Interviewer: How does the starting antibody Fv sit on its target, the bacterial nucleoid-associated protein IME97_10130?

Target: MDMNAIMRQAQEMQQKMSQVQEELAGKTVTASVGGGMVTATVNGKNELLSLQIEKEVIDPEDPAMLEDLVVSAVNEALRKAQAMAQSEMRKLTGGMNIPGLS

Starting design: VH: QVQLQQSGPRLVRPSQTLSLTCAISGDSINSKGIYWSWIRQSPSRGLEWLGRTYYDTEWENEYAVSVKSRITVNPDTSRNQFTLQLNSVTPEDTALYYCARQPARKGGGSFDYWGQGTLVTVSS VL: QSALTQPASVSGSPGQSITISCTGTSSAKTYGNFATWYQQHPDKAPKVLLYYVSKRASGVSSRFSGSKSGNTASLTISGLQAEDQADYHCSSLASVNELVFGGGTKLTVL

The two are predicted to dock like this:
């Protein structure tokens, strides 16, 4: 394998990785906590897109319960989004970790 | 009218794997916002939630800490059923096992439909 | 030992009101607004009575009511009847994704 062939392979991989990252904004994951009382939706670029909260967990006398559920739902959704992004990149790279994706 | 029908062996030897199946009629296992749970009941520990499976863009599982290292709950969409596998059983796993349906938003996450129950004895 | 503590047994006479408590222990976090109550007759699966502390499931008599105070949820059965003799279980969240049941309470109607 000559040096020109190595450079072409690297450039093709870089283009594929850029395309996957652009596509990740259109892929979503959700996480629900408290038996579905709070559901968070996040995309593959780690943007929080929506929260759905059951009104029964909204209690002005105990805001900490809602805070716990929201934090948990959002953090779980972000963890799933990161796992999804890593999985999509690993399929492209044959199992190599991509710097900066995590 | 949702019905949950359980099947599986009623006698399991220590160190083996307990396997039970719950067949669903009147609903779909991949229905949005529905969790599918296993619960067991024994005189010494009462009711114990063991774990659940549900579909949310992909299949997800959540397991009780007490059994997390030994439990697997698997959906089977082609048969509209889900299974419990509990590895390395001991006589302390002797219990009446239920599958149950758990709507995520309706009924506060309560279990609205239950299987008929399967008494599983772990003994030599 | 459950993260939710219920009395092992309670008793009452027909026509009376009784209350069953369900209290989170100091060793486990529970979320009081998620208290759910089940009734279980012998050889039957549990049946949901109340959820979200006080909301009655479909078809449940208004004789069953619920409340909470602090980390204690309460089930009250008024106008006690012989068919109310059963086991009663509370449940809640032990964590955001883990369910826990109380140890159960046997109600005897004398």
């Amino acid at each position: 394998m000559d040096m020109n062939a190595i450079m072409r392979q690297a450039q093709e991989m870089q283009q594929k990785m850029s395309q996957v990252q652009e596509e990740l904004a259109g892929k979503t994951v959700t996480a629900s906590v408290g038996g579905g009382m709070v559901t968070a939706t996040v995309n593959g670029k780690n943007e929080l897109l929506s929260l759905q909260i059951e009104k029964e967990v909204i209690d002005p006398e105990d805001p900490a319960m809602l805070e716990d559920l929201v934090v948990s739902a959002v953090n779980e959704a972000l963890r799933k989004a990161q796992a999804m992004a890593q999985s999509e990149m690993r399929k492209l790279t044959g199992g190599m970790n991509i710097p900066g994706l995590s | 009218q949702v019905q949950l029908q359980q099947s599986g062996p009623r006698l399991v030897r220590p160190s083996q794997t307990l396997s039970l199946t719950c067949a669903i009629s009147g609903d779909s296992i991949n229905s949005k916002g529905i969790y599918w749970s296993w619960i067991r009941q024994s005189p010494s520990r009462g009711l114990e939630w063991l774990g659940r499976t549900y579909y949310d863009t992909e299949w997800e599982n959540e397991y009780a800490v007490s059994v997390k290292s030994r439990i697997t709950v698997n959906p089977d969409t082609s048969r509209n059923q889900f299974t419990l596998q509990l590895n390395s059983v001991t006589p302390e796993d002797t219990a009446l096992y239920y599958c149950a349906r758990q709507p995520a938003r309706k009924g506060g996450g309560s279990f609205d439909y239950w299987g008929q129950g399967t008494l599983v004895t772990v003994s030599s | 030992q459950s993260a939710l503590t219920q009395p092992a047994s309670v008793s009452g006479s027909p026509g009376q009101s009784i209350t069953i408590s369900c209290t989170g222990t100091s060793s486990a976090k529970t979320y009081g607004n998620f208290a759910t109550w089940y009734q279980q007759h012998p050889d039957k699966a549990p049946k949901v009575l109340l959820y979200y502390v006080s909301k009655r499931a479909s078809g449940v008599s208004s004789r069953f009511s619920g409340s909470k105070s602090g980390n204690t949820a309460s089930l009250t059965i008024s106008g006690l009847q012989a068919e109310d003799q059963a086991d009663y279980h509370c449940s809640s969240l032990a964590s955001v994704n883990e369910l826990v049941f109380g140890g159960g309470t046997k109600l005897t109607v004398l």

Designer: Its heavy chain (HC) and light chain (LC) surround the target's G34 to G36 loop and neighbouring M37, with salt bridges to target E54, E56, D68 and K80. Antibody residues always carry HC or LC, the rest are the target's, and numbering is sequential along each chain. All structures and outcomes here are computed rather than measured, so real binding may differ.

Interviewer: What about HC R105I with LC N97M?

Designer: HC R105 forms a salt bridge with E54 and hydrogen bonds to G36 and T39, while LC N97 grazes S32 to G34. The variant is predicted to bind worse than its parent, the best design so far. No reliable pose emerges, and the two effects cannot be separated.

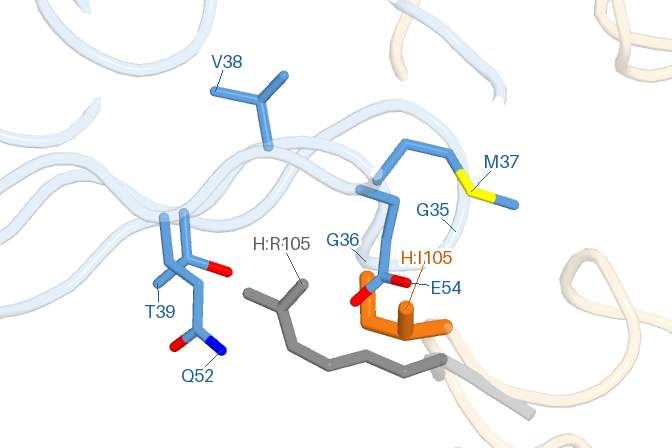
HC R105I, overlaid on the parent's pose near G36, T39 and E54, with the old side chain gray, the new orange and target residues blue. The close-ups each come from a single predicted structure, whose polar contacts are dashed; the description keeps to bonds found in a majority of the models.

Interviewer: And HC G108R with LC N97R?

Designer: HC G108 brushes M37, and LC N97 skims S32 to G34. This pair is predicted to impair binding. Its placement is uncertain, but long, charged arginines may fit poorly against this uncharged stretch.

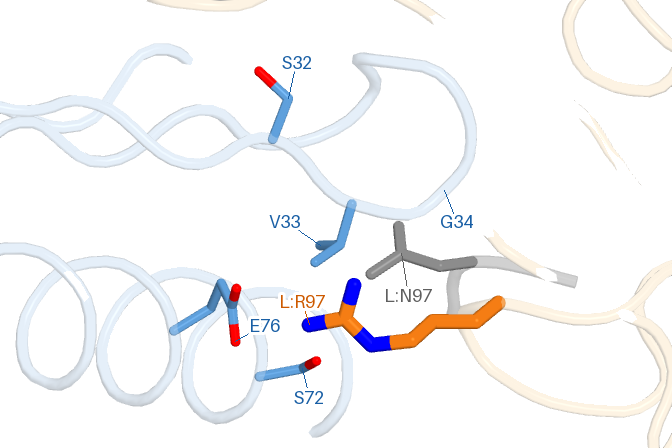
LC N97R beside S32, V33 and G34.

Interviewer: What does HC D56L do alone?

Designer: The aspartate rests against T30 and hydrogen-bonds to it. With leucine, the antibody is predicted to bind worse. There is no dependable structure, though the lost hydrogen bond may matter in this particular parent.

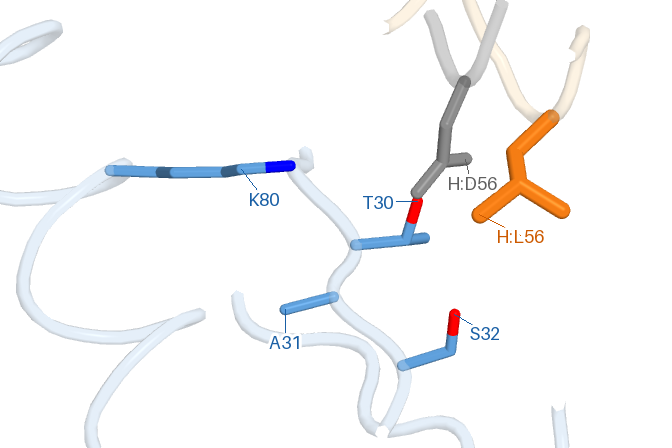
HC D56L near T30, A31 and S32.

Interviewer: How about HC D56Y with LC Y31F?

Designer: HC D56 bonds to T30, while LC Y31 has no stable contact. The substitutions are predicted to impair binding. Both remove a polar group, but with the pose unresolved, the cause is unclear.

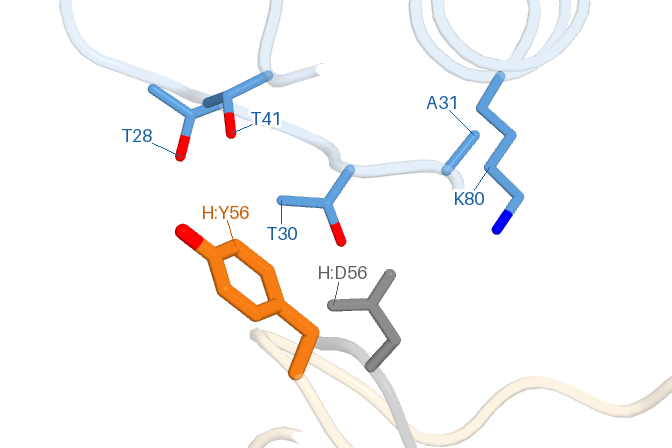
HC D56Y near T28, T30 and K80.

Interviewer: What happens with HC E60D and LC Y52Q?

Designer: HC E60 pairs with K80, and LC Y52 lies against M37 and E56. The variant is predicted to bind worse. It cannot be placed with confidence; a shorter reach toward K80 or the missing aromatic ring could be responsible.

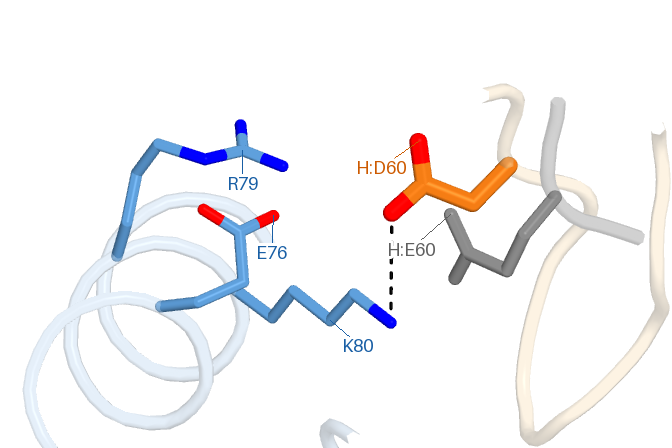
HC E60D near E76, R79 and K80.

Interviewer: And LC F34L?

Designer: The phenylalanine touches G34 and a hydrophobic patch of M37, V57, M65 and L69. Leucine is predicted to improve binding, and this variant becomes the parent. It touches only M37 and M65, but elsewhere HC Y35 gains a hydrogen bond to the G36 backbone, LC Y31 gains one to D68, and LC K68 forms a salt bridge with D59. A smaller hydrophobic side chain may let the surrounding loops settle against the target.

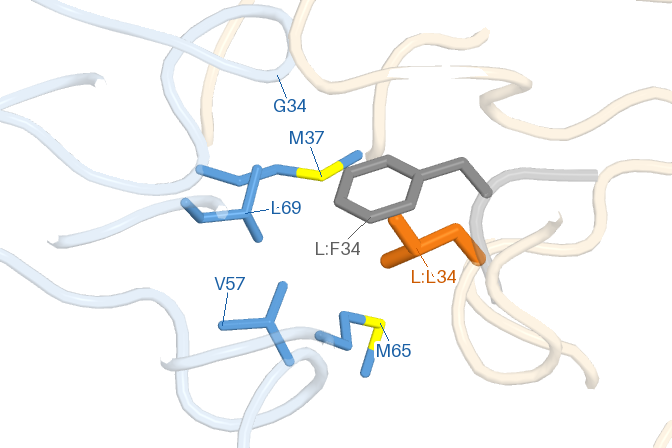
LC F34L among M37, V57, M65 and L69.

Interviewer: What of HC R105I with LC Y52N?

Designer: HC R105 now bonds to the G35 backbone and Q52 and pairs with E54, while LC Y52 covers M37 and E56. The variant is predicted to bind far worse. No clear pose results, but it plausibly loses charge pairing and aromatic packing together.

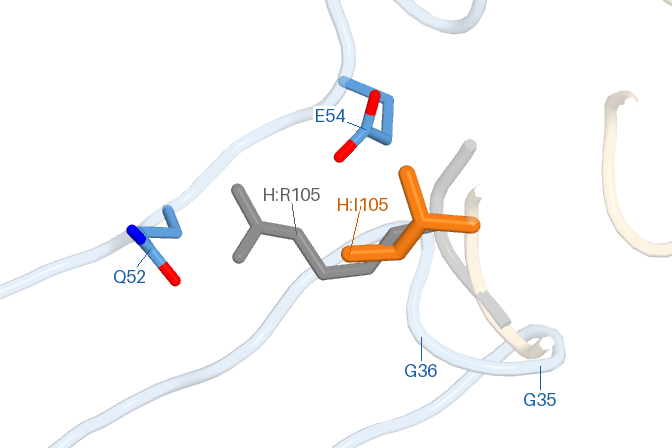
HC R105I, overlaid on the parent's pose near G35, Q52 and E54.

Interviewer: And LC Y52R by itself?

Designer: It replaces the ring lying on M37 and E56, and is predicted to impair binding severely. The arrangement is uncertain, but a positive charge near E56 apparently cannot replace a flat surface against methionine.

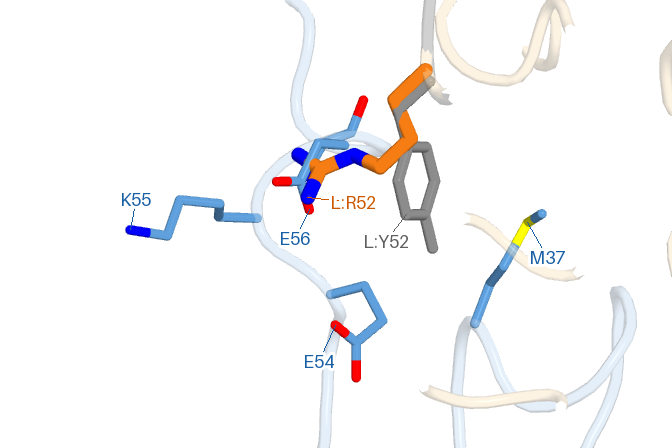
LC Y52R, overlaid on the parent's pose near M37, E54 and E56.

Interviewer: Suppose HC R105I comes with LC Y52F?

Designer: Again the arginine holds G35, Q52 and E54, and the tyrosine meets M37 and E56. This variant is predicted to bind worse. Phenylalanine keeps that packing and adds E54, whereas isoleucine only grazes G35 and E54. The setback is milder than with asparagine at LC 52, suggesting that the ring matters.

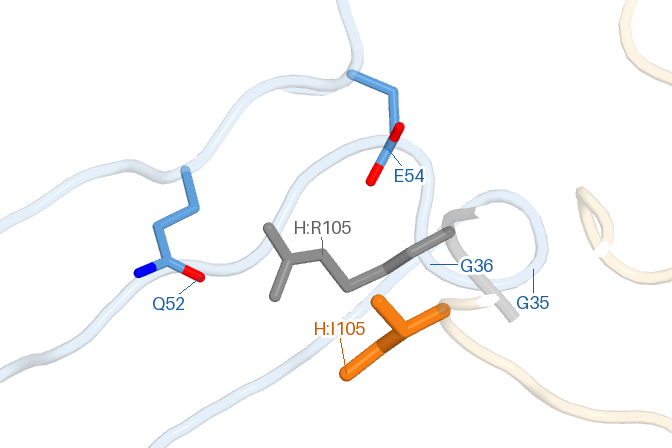
HC R105I beside G35, G36, Q52 and E54.

Interviewer: What about HC R105T with LC K29Y?

Designer: Both original residues form salt bridges, HC R105 with E54 and LC K29 with D68. Replacing them is predicted to impair binding greatly. Without a trustworthy pose, one can only suspect the cost of removing two positive charges facing acidic residues.

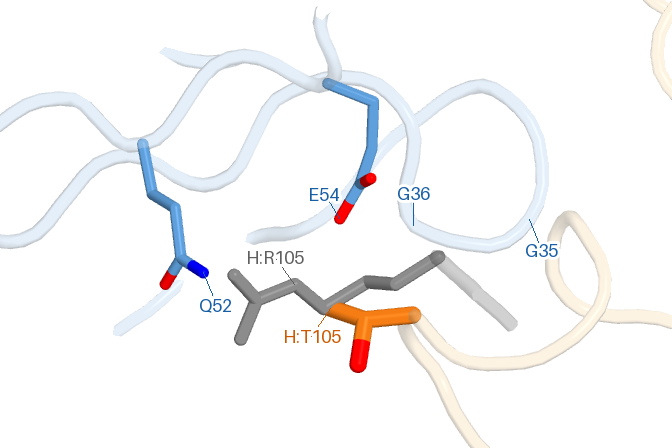
HC R105T near G35, Q52 and E54.

Interviewer: And LC Y31F with LC N97P?

Designer: In this parent, LC Y31 touches M65 and bonds to D68, while LC N97 touches V33 and bonds to the G34 backbone. The variant is predicted to bind much worse. Its contacts are unresolved, but both side chains lose their hydrogen-bonding groups, and proline may distort the loop.

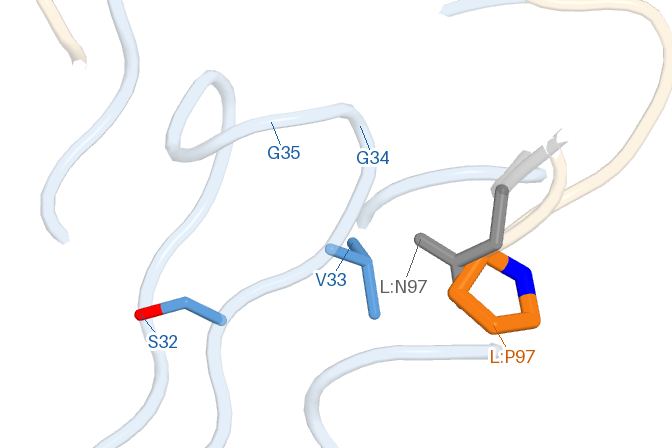
LC N97P beside V33, G34 and G35.

Interviewer: How does HC D56L fare alongside HC A104G?

Designer: HC D56 bonds to T30 and now pairs with K80, and HC A104 brushes G35 and G36. Together they are predicted to improve binding, so both substitutions carry forward. Leucine rests on S32, while glycine lightly meets G35 and M37. Glycine may ease the fit against the target loop, though neither substitution is isolated in this parent.

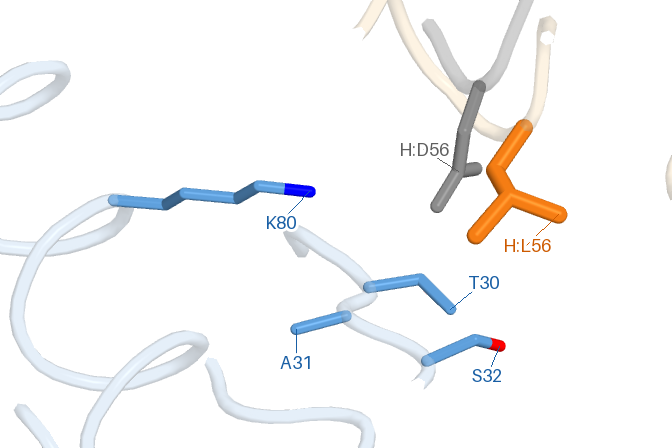
HC D56L near T30, S32 and K80.

Interviewer: What about HC R105T alone?

Designer: The arginine contacts G35, G36, Q52 and E54. With threonine, the antibody is predicted to bind about as well, and the parent stays. Threonine nestles against G36, M37 and E54, and LC L34 reaches V57. That packing may offset the lost E54 salt bridge and the loss of bonds from LC K29 and LC Y31 to D68.

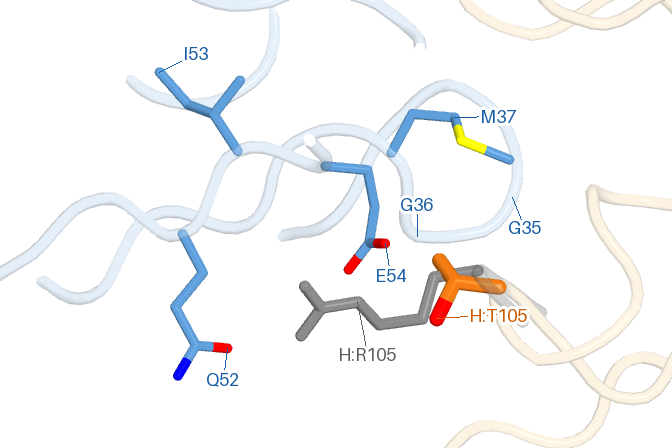
HC R105T beside G36, M37 and E54.

Interviewer: And HC G109F with LC V96Y?

Designer: HC G109 grazes M37, while LC V96 shares a backbone hydrogen bond with G34 and sits against D68, L69 and S72. The variant is predicted to bind far worse. Phenylalanine meets G34, and tyrosine touches V33 and S72 but loses the backbone bond, D68 and L69. One or both rings may be too bulky here.

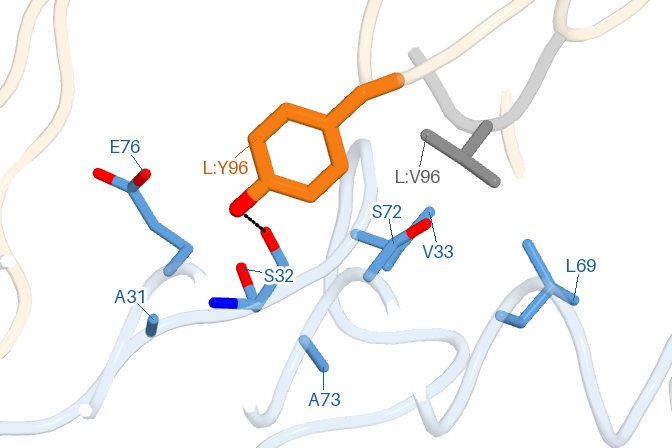
LC V96Y near V33, L69 and S72.

Interviewer: What does HC G104W do?

Designer: The glycine only just reaches G35 and M37. Tryptophan is predicted to impair binding sharply. No convincing pose remains, probably because there is little room beside the target loop.

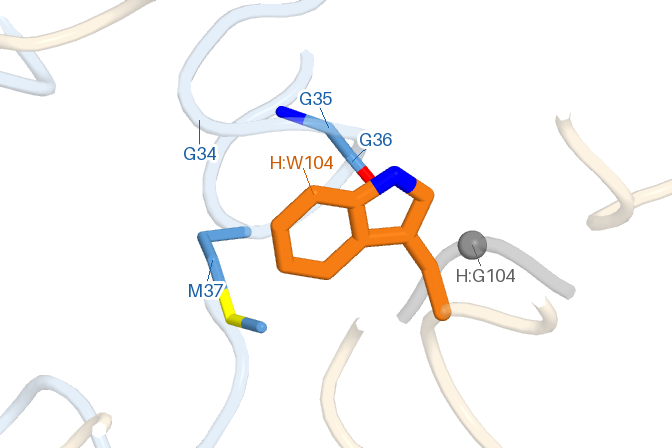
HC G104W beside G34, G35, G36 and M37.

Interviewer: How about HC S31K with HC L56D?

Designer: HC S31 has no lasting contact, and HC L56 leans on S32. The variant is predicted to bind much like the parent, which is kept. Lysine finds no steady partner, and aspartate regains its T30 bond. Polar and hydrophobic contacts at HC 56 may be roughly interchangeable in this background.

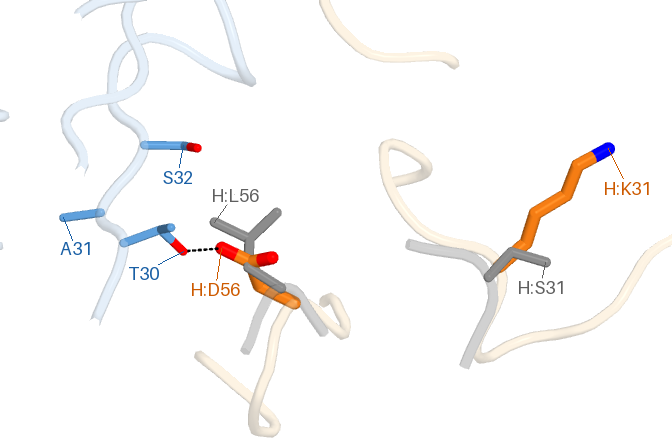
HC L56D and HC S31K, with T30, A31 and S32.

Interviewer: And HC G33D with LC A35V?

Designer: Neither original residue touches the target consistently. The pair is predicted to improve binding and gives the new parent. Aspartate just grazes G35, and valine makes no steady contact. LC L34 gains V57, while HC R105 loses its G35 backbone bond, and LC K29 and LC Y31 lose their bonds to D68. These contacts do not explain the gain.

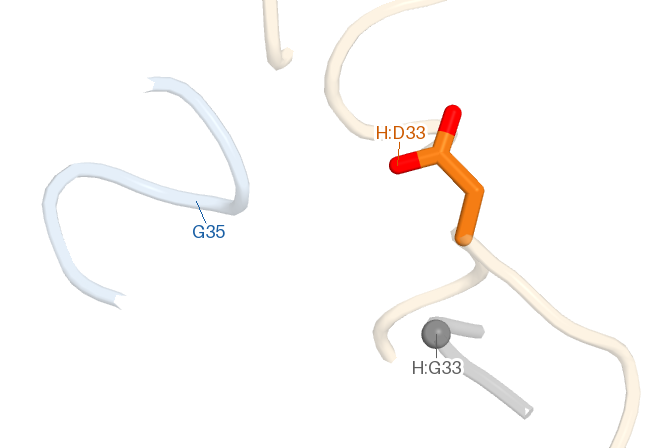
HC G33D near G35.

Interviewer: What about HC G104V?

Designer: The glycine again skims G35 and M37. With valine, the variant is predicted to bind worse. Valine presses on G35 and G36, while HC R105 gains a bond to T39 but loses its packing on G36 and Q52. Even modest bulk seems to shift its neighbour.

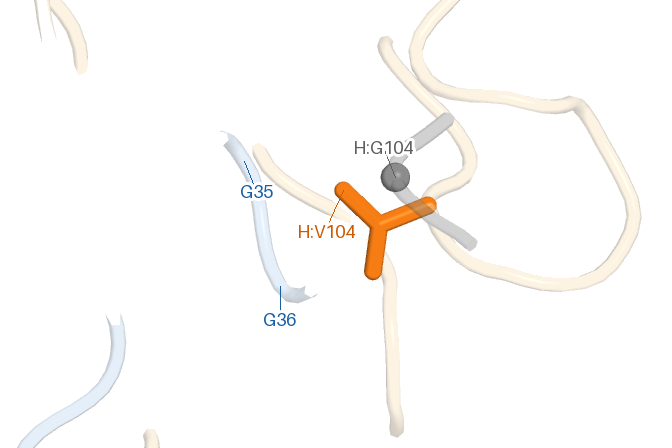
HC G104V beside G35 and G36.

Interviewer: Which design comes out best overall?

Designer: The one carrying HC G33D, HC D56L, HC A104G, LC F34L and LC A35V. It is predicted to bind far better than the start, with moderate confidence in the modelled interface.

Final design: VH: QVQLQQSGPRLVRPSQTLSLTCAISGDSINSKDIYWSWIRQSPSRGLEWLGRTYYLTEWENEYAVSVKSRITVNPDTSRNQFTLQLNSVTPEDTALYYCARQPGRKGGGSFDYWGQGTLVTVSS VL: QSALTQPASVSGSPGQSITISCTGTSSAKTYGNLVTWYQQHPDKAPKVLLYYVSKRASGVSSRFSGSKSGNTASLTISGLQAEDQADYHCSSLASVNELVFGGGTKLTVL

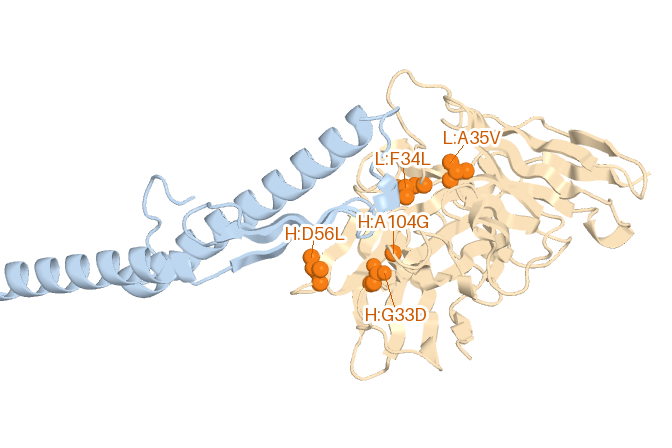
The whole final complex, with the target pale blue, the antibody pale orange and side chains that differ from the start as orange spheres.

Interviewer: So what does this target want from a binder?

Designer: The predictions favor a close fit around its glycine loop, with HC Y35, LC V96 and LC N97 hydrogen-bonding to the backbone and glycine at HC 104 leaving room. Against M37, they favor leucine over phenylalanine at LC 34 and an aromatic ring at LC 52. Around this core, HC E60 pairs with K80, LC K55 with E56 and HC R105 with E54, although threonine can serve at HC 105, and HC 56 can take leucine or aspartate depending on its background. They argue against bulk at HC 104 and losing the ring at LC 52. Large residues or proline around LC 96 and LC 97 also look unfavorable, though that evidence comes only from paired substitutions.